Mutating a nanobody against ribosomal protein L23

The target was ribosomal protein L23 from Hamiltosporidium, or possibly one domain of it. L23 is a component of the large ribosomal subunit.

Target sequence: MSKNVLKNEIFDTSKKIYTKKNNKKFYKRVVPRSVDAPASEIIRYGLNNENAAKSMEKNNTMIFICDNRATKPQIKKAVEELYGTSVSKVRTLNTIQGAKKAYVRMVEPGEALRVASKAGIME

Starting nanobody (VHH): QVQLQESGGGLVEAGGSLRLSCLGSGLTSSLESEGWFRQAPGKEREFVASIIFSNGRTNYADSVKGRFTISRDNAKNTVYLQMSSLKPEDTAVYYCAGGSLFFFNVWGQGTQVTVSS

A model of the two together, with the target as the first chain:
Amino acid sequence: MSKNVLKNEIFDTSKKIYTKKNNKKFYKRVVPRSVDAPASEIIRYGLNNENAAKSMEKNNTMIFICDNRATKPQIKKAVEELYGTSVSKVRTLNTIQGAKKAYVRMVEPGEALRVASKAGIME
Amino acid sequence: QVQLQESGGGLVEAGGSLRLSCLGSGLTSSLESEGWFRQAPGKEREFVASIIFSNGRTNYADSVKGRFTISRDNAKNTVYLQMSSLKPEDTAVYYCAGGSLFFFNVWGQGTQVTVSS
């Protein structure tokens, strides 16, 4: 098996049309996005507006815009691996523009601000 | 300090192509990624595409996937957005942005792209 072959693409490359019993449900879910997908496929960008800054200071929570197919476990893993931190909770909502906004609360107090400083968005 | 300047915008007919450029100047070695965003009149700015400099990985909004390609020329400190199969819905001011991984804190002034039907 070539390690460089993108196994996720083999499993997650298409939607299949599936017909059963003349039911109006013609689609079976094709191979879902890989659980081990890299952070670049999960996270699009982090917010650095005034509300995001308040969330980091007051709620130890960072806000990310993610792929709309990203799951809470995928987002948690991506943030933990990217910043070397522990995440206690991920809350999500879908936006009108087909993205997922994720509120990622850190375990350790002050950790959201520490990560922001390391990322160069806080002094 | 880092400055970003977009170019290549203009008027194009539907189905056409444009290539946008984002030239970085100043302390560009501090950038780890760049992305493109767009904002249509009366709408919020939306993500279009991004590229991570260290490994070349890219991400695209679903609305542009398969039609737009982001790339980088390291020698010229320039990131490109190749847009093809353009639709009237792609009409917007396009902004390039740069910064650390997944955080964009440097922004260009924007370039207008208008796609006529």

The site centered on the target's R44, Y45 and G46, which lie in a strand. Around them were helical residues such as S40, L82, Y83 and A119, and loop residues such as I43, N48 and I121. The nanobody approached with CDR3, CDR2 and part of its framework. Residues are numbered sequentially along each chain, without an antibody numbering scheme.

Every structure and binding effect described here was computed, and none was measured. Each step made a mutation in the parent sequence, meaning the best design up to that point, and was compared with that parent.

The first step was E32D, in the binder's CDR1, where the glutamate had no lasting contact with the target. What followed for predicted binding was enhancement, and D32 entered the parent sequence. The aspartate made no lasting contact either, but the binder's L101 now packed on the target's K118 and A119, its F103 reached L47, and its S100 left A119. The shorter side chain may have acted indirectly, by changing how CDR3 settled.

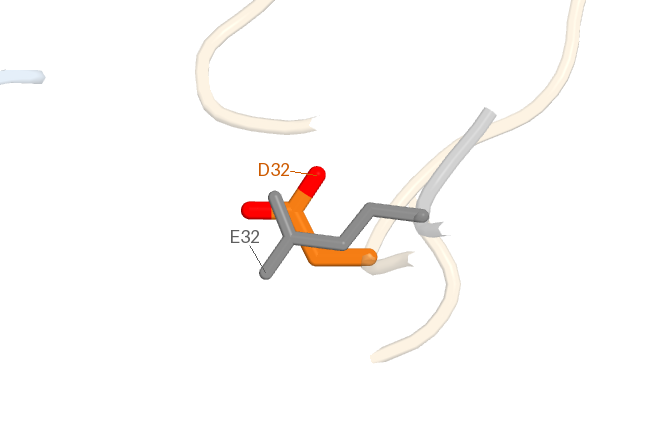
E32D, with no target residue near enough to draw; close-ups show the old side chain in gray, the new one in orange and target residues in blue. Throughout, dashed lines are the polar contacts of just the one model drawn; the text goes by what most predictions agree on, which may be fewer bonds.

Next came F103W in CDR3. The phenylalanine lay in a largely nonpolar patch formed by the target's G46, L47, M62, F64, A119 and I121. With tryptophan introduced, the complex was predicted to be weaker, so F103 stayed. W103 kept those neighbors, reached N48 and Y83, and hydrogen-bonded to Y83, while the binder's Y60 gained a backbone hydrogen bond to R44. Added contacts need not mean a better fit, and the larger ring may have crowded a patch that phenylalanine already filled.

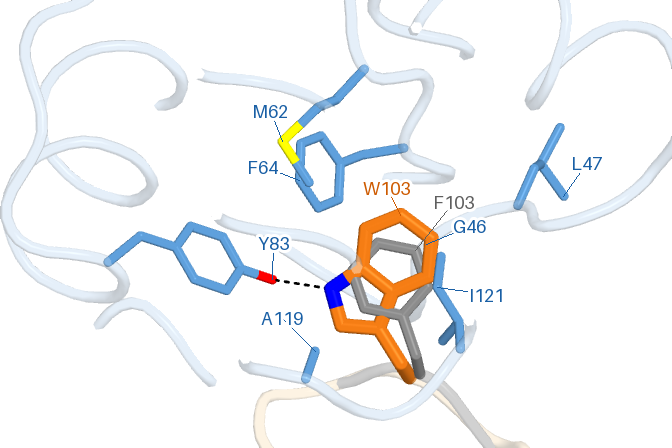
F103W among the target's G46, L47, M62, F64, Y83, A119 and I121.

The neighboring mutation, F104G, removed a ring that packed on the target's Y45. For predicted binding it was very harmful, and it was dropped. The variant could not be placed on the target with confidence. Glycine has no side chain to cover Y45 and also loosens the backbone, and either could account for the loss.

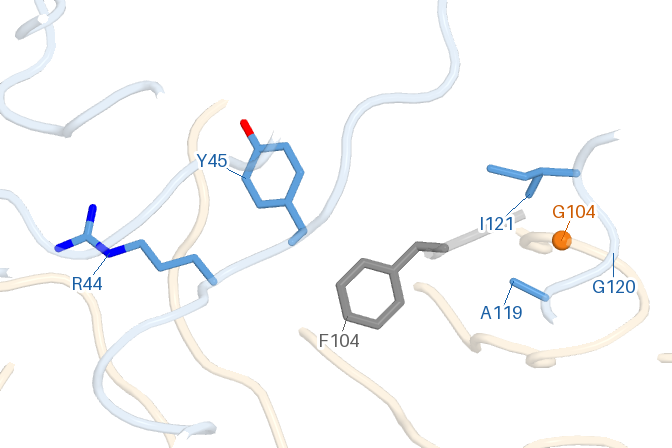
F104G overlaid on the parent's pose, near the target's R44, Y45 and I121.

F102L changed a CDR3 residue that packed on the target's S40, I43 and L82 and shared a backbone-to-backbone hydrogen bond with G46. With leucine there, the target was expected to be held more tightly, and the mutation was adopted. L102 kept I43, L82 and the backbone bond but gave up S40. Nearby, the binder's S100 returned to A119 and its N105 bonded to the backbone of G120, while L101 left K118 and A119 and F103 left A119. Leucine seemed sufficient for the nonpolar contact, and the gain may have come from the loop resettling.

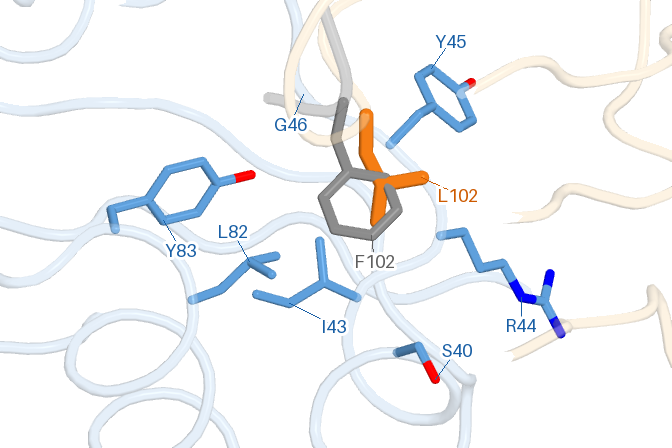
F102L beside the target's S40, I43, G46 and L82.

F104G was then tried in this new parent, where F104 packed on the target's Y45 and also made a backbone hydrogen bond to N48. The predicted result was severe impairment, and F104 was retained. Once more, no reliable binding pose emerged, which suggested that the improvement at position 102 had not relieved the need for this residue.

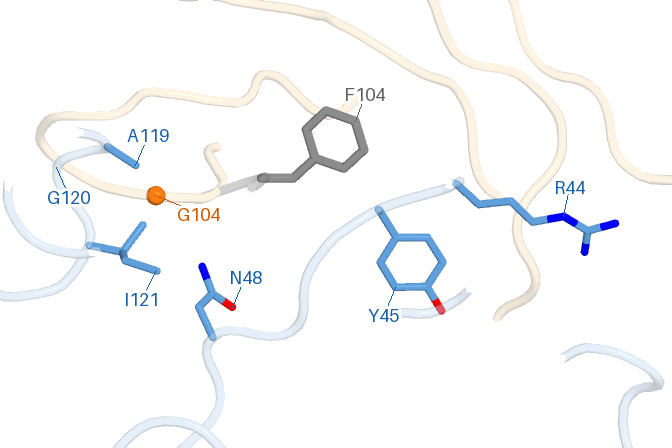
F104G superimposed on the parent's pose, with the target's R44, Y45 and N48.

In CDR2, N59W replaced an asparagine that hydrogen-bonded to the backbone of the target's S40 and E41 and packed on E41 and R44. When tryptophan was introduced, the modelled complex was much weaker, and the mutation was discarded. Its position on the target was uncertain. Asparagine had sat close against the target's main chain, where a bulky double ring probably had too little room.

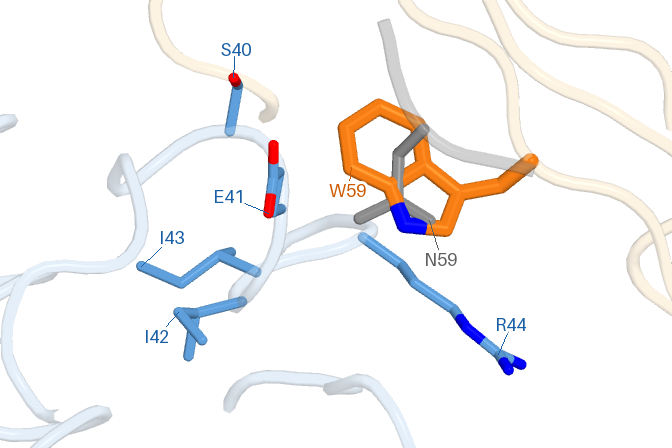
N59W next to the target's S40, E41 and R44.

S100L altered a small polar CDR3 residue resting on the target's A119. For predicted binding it was beneficial, and L100 joined the parent sequence. Leucine packed on the same alanine, and the binder's F103 regained its own contact there. Alanine presents a nonpolar methyl group, which a leucine likely covered better than a serine could.

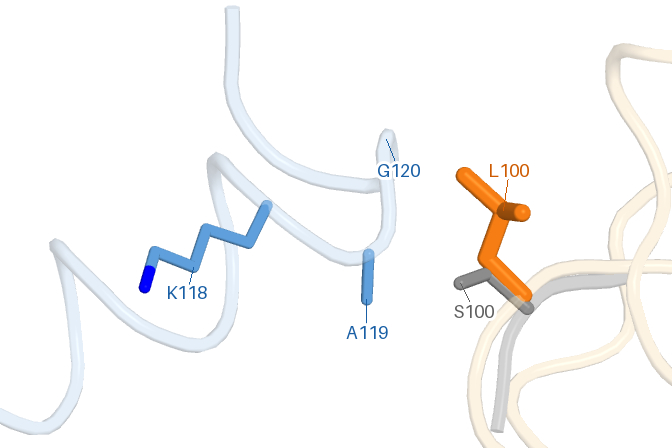
S100L alongside the target's K118, A119 and G120.

Position 102 was revisited with L102Y. In this parent, the leucine packed on the target's I43 and kept the backbone bond to G46. With tyrosine, the target was predicted to be held more tightly, and Y102 was carried forward. It packed on S40, I43 and L82, preserved the G46 bond and added a hydrogen bond to the backbone of S40. Elsewhere, the binder's N105 bonded to the backbone of A119, while its S50 lost a bond to the backbone of R44 and its N59 let go of E41. A ring alone had not beaten leucine earlier, so tyrosine's hydroxyl was a plausible source of the gain, pairing a polar anchor with nonpolar packing.

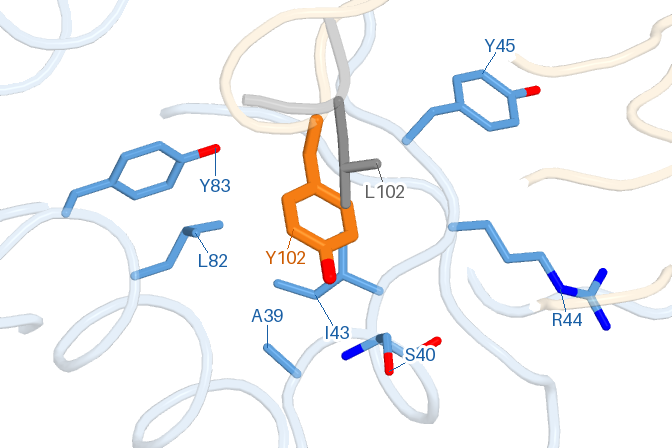
L102Y with the target's S40, I43, L82 and Y83.

The binder was next changed by L100G, which removed the leucine lying on the target's A119. A large impairment of binding was predicted, so leucine stayed. The variant had no trustworthy pose. Together with the serine result, this suggested that position 100 benefited from nonpolar bulk, although glycine's flexibility may also have unsettled CDR3.

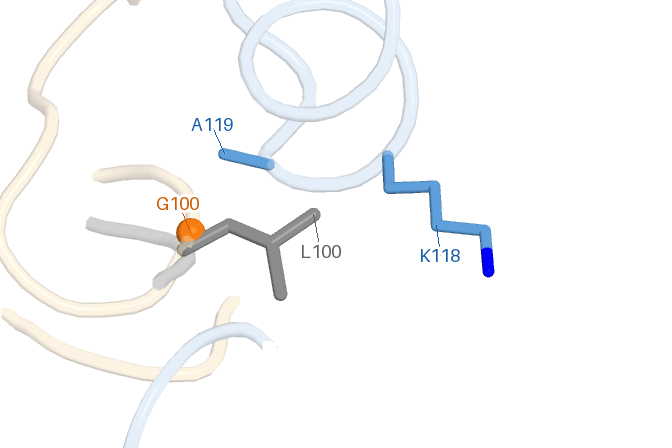
L100G near the target's K118 and A119.

N59Y replaced the CDR2 asparagine, whose remaining contact was a hydrogen bond to the backbone of the target's S40. With tyrosine introduced, the computed complex was far weaker, and N59 was kept. Y59 preserved the bond and packed on S40 and R44, but the nanobody shifted on the target. Its F47 and Y60 lost their contacts with R44, and its R57 moved from P38 to E41. As with tryptophan, the ring was probably too large, and making room for it seemed to disturb the surrounding interface.

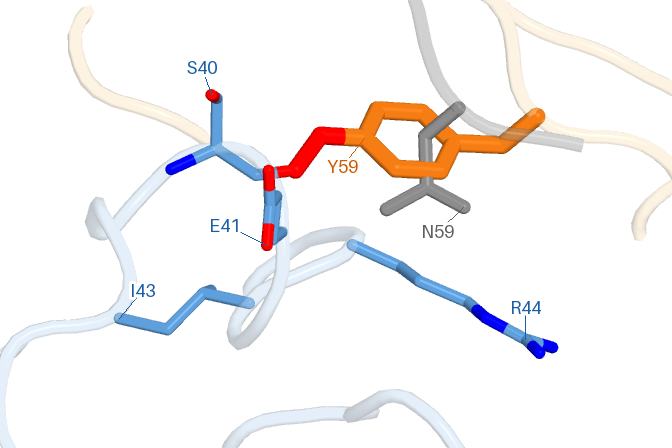
N59Y beside the target's S40, E41, I43 and R44.

L101R changed a CDR3 leucine that packed on the target's K118 and A119 and hydrogen-bonded through its backbone to Y83. For binding, the mutation was predicted to be very harmful, and it was rejected. R101 kept all of these contacts and also packed on Y83, so the contacts alone did not explain the loss. One possibility was that a positive charge was unwelcome next to K118.

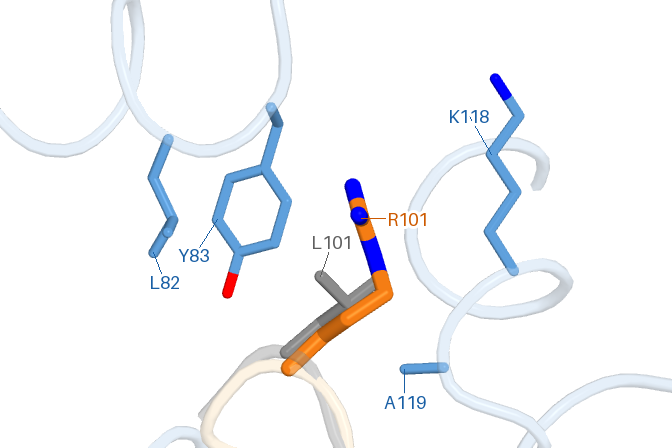
L101R among the target's L82, Y83, K118 and A119.

R57N shortened a CDR2 residue that lay against the target's P38 and S40. With asparagine, the target was expected to be held about equally tightly, and the parent sequence was left unchanged. N57 traded the packing for a hydrogen bond to S40. The exchange appeared roughly even, which suggested that arginine's charge and length were not essential here.

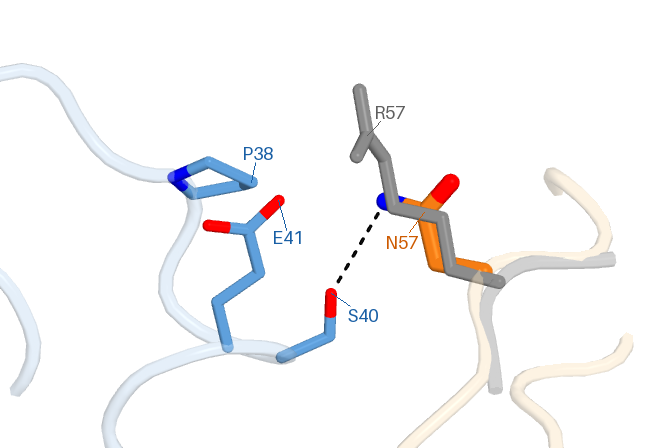
R57N near the target's P38, S40 and E41.

F104L put a leucine in place of the ring that packed on the target's Y45, at a position whose backbone bonded to N48. What followed for predicted binding was strong impairment, and phenylalanine remained. L104 kept both contacts, although the binder's D62 lost a salt bridge with R44. Since leucine and glycine both fared badly, Y45 seemed to call for a broad aromatic face, beyond nonpolar character alone.

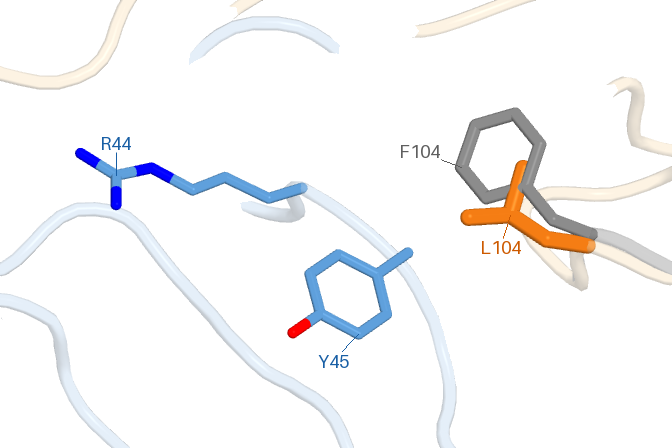
F104L against the target's R44 and Y45.

Y102D replaced the tyrosine that packed on the target's S40, I43 and L82 and bonded to the backbones of S40 and G46. When aspartate was introduced, the predicted complex was much weaker, and Y102 was retained. D102 kept the G46 bond, formed a salt bridge with K3 and hydrogen-bonded to Y83, but abandoned S40, I43 and L82. The binder's Y60 and D62 also lost their bonds to R44. The new polar contacts apparently could not replace the nonpolar packing that phenylalanine, leucine and tyrosine had all supplied.

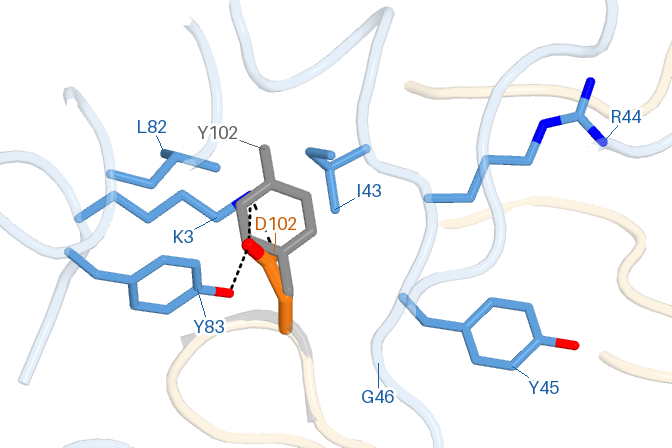
Y102D with the target's K3, I43, G46, L82 and Y83.

L101I swapped in an isomer for the leucine that touched the target's K118 and A119 and bonded through its backbone to Y83. The mutation was very harmful to predicted binding and was not kept. No dependable pose was found. Isoleucine matches leucine in size but branches right beside the backbone, which may have been incompatible with the shape of the loop.

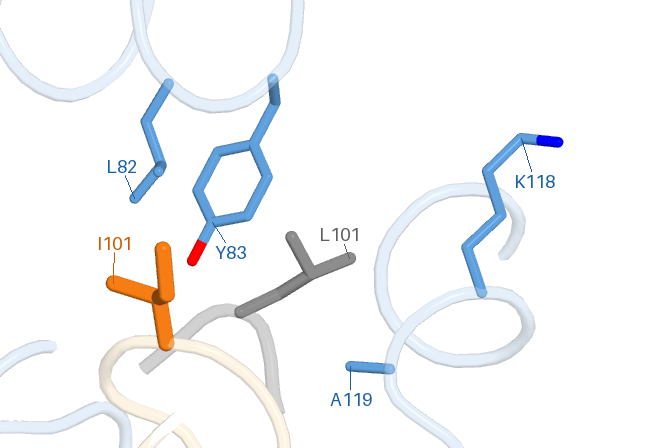
L101I overlaid on the parent's pose, near the target's L82, Y83, K118 and A119.

Farther along CDR3, N105Y replaced an asparagine that hydrogen-bonded to the backbone of the target's A119 and packed on I121. With tyrosine, the target was predicted to be held more weakly, so N105 stayed. Y105 only grazed A119, and the binder's Y60 lost its backbone bond to R44. The short amide was probably well placed to meet the target's main chain, in a way the long ring could not copy.

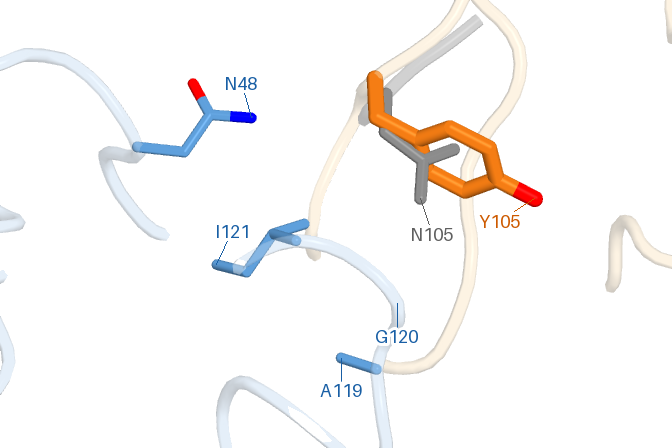
N105Y beside the target's N48, A119, G120 and I121.

The binder was then changed by L101V, shortening the residue that packed on the target's K118 and A119 and made the backbone bond to Y83. Binding was predicted to be greatly impaired, and L101 was retained. This variant could not be positioned reliably either. Valine shares isoleucine's early branch, while arginine brings extra length and charge, so the position seemed to need both the shape and the neutrality of leucine.

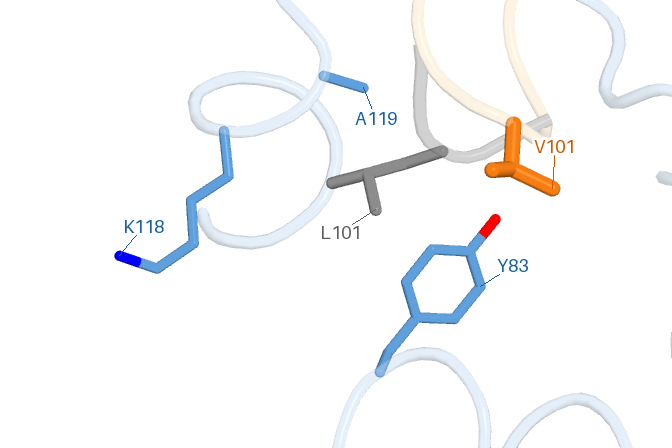
L101V superimposed on the parent's pose, with the target's Y83, K118 and A119.

N59D gave a negative charge to the CDR2 position that bonded to the backbone of the target's S40. With aspartate introduced, the predicted strength of the complex was essentially no different, and the parent sequence stood. D59 exchanged the S40 bond for a salt bridge with R44. Meanwhile, the binder's D62 lost its own bridge to R44 but also moved away from the like charge of D67, and its R57 left P38. These gains and losses may have canceled out. Unlike the aromatic residues, aspartate matched asparagine's size, which probably explained why it was tolerated.

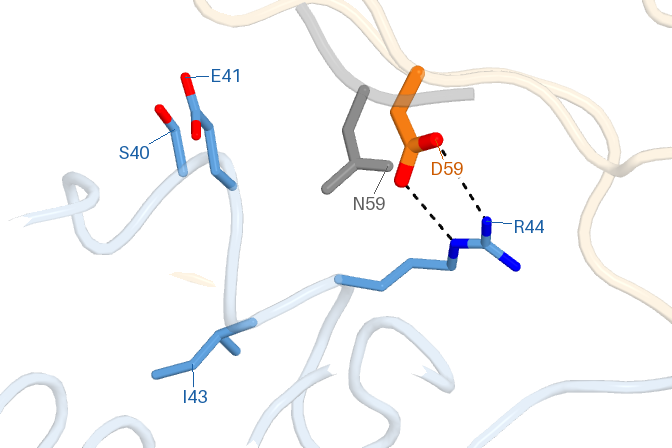
N59D next to the target's S40, E41, I43 and R44.

The best design overall was E32D+S100L+F102Y, with the tyrosine reached by way of leucine. It was predicted to bind far better than the starting nanobody, and its interface was modelled with confidence.

Final sequence: QVQLQESGGGLVEAGGSLRLSCLGSGLTSSLDSEGWFRQAPGKEREFVASIIFSNGRTNYADSVKGRFTISRDNAKNTVYLQMSSLKPEDTAVYYCAGGLLYFFNVWGQGTQVTVSS

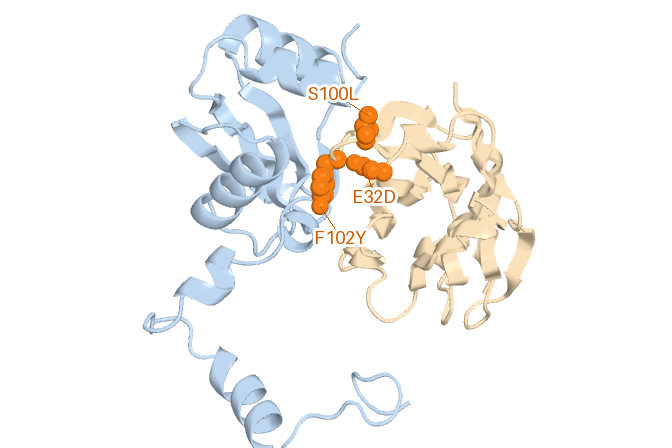
The whole final complex, with the target in pale blue, the binder in pale orange and the side chains that differ from the start as orange spheres.

Against this target, the predictions favored an interface carried by binder positions 100 to 105 in CDR3. They preferred leucine at 100, over the target's A119, and leucine at 101, against K118 and A119. Position 102 needed nonpolar packing on I43 and L82, best supplied by a tyrosine that also bonded to S40. Phenylalanine suited both 103, in the patch around M62, F64 and I121, and 104, against Y45. Asparagine at 105 met the backbone of A119.

Outside CDR3, the predictions favored a small polar or acidic residue at binder position 59, accepted arginine or asparagine at 57, and preferred aspartate to glutamate at 32. The framework's F37, F47, Y60 and D62 supported the contact with the target's R44 and Y45, although their importance was not tested. The choices predicted to weaken binding were glycine at 100 or 104, arginine, isoleucine or valine at 101, aspartate at 102, leucine at 104, and added aromatic bulk at 59, 103 or 105.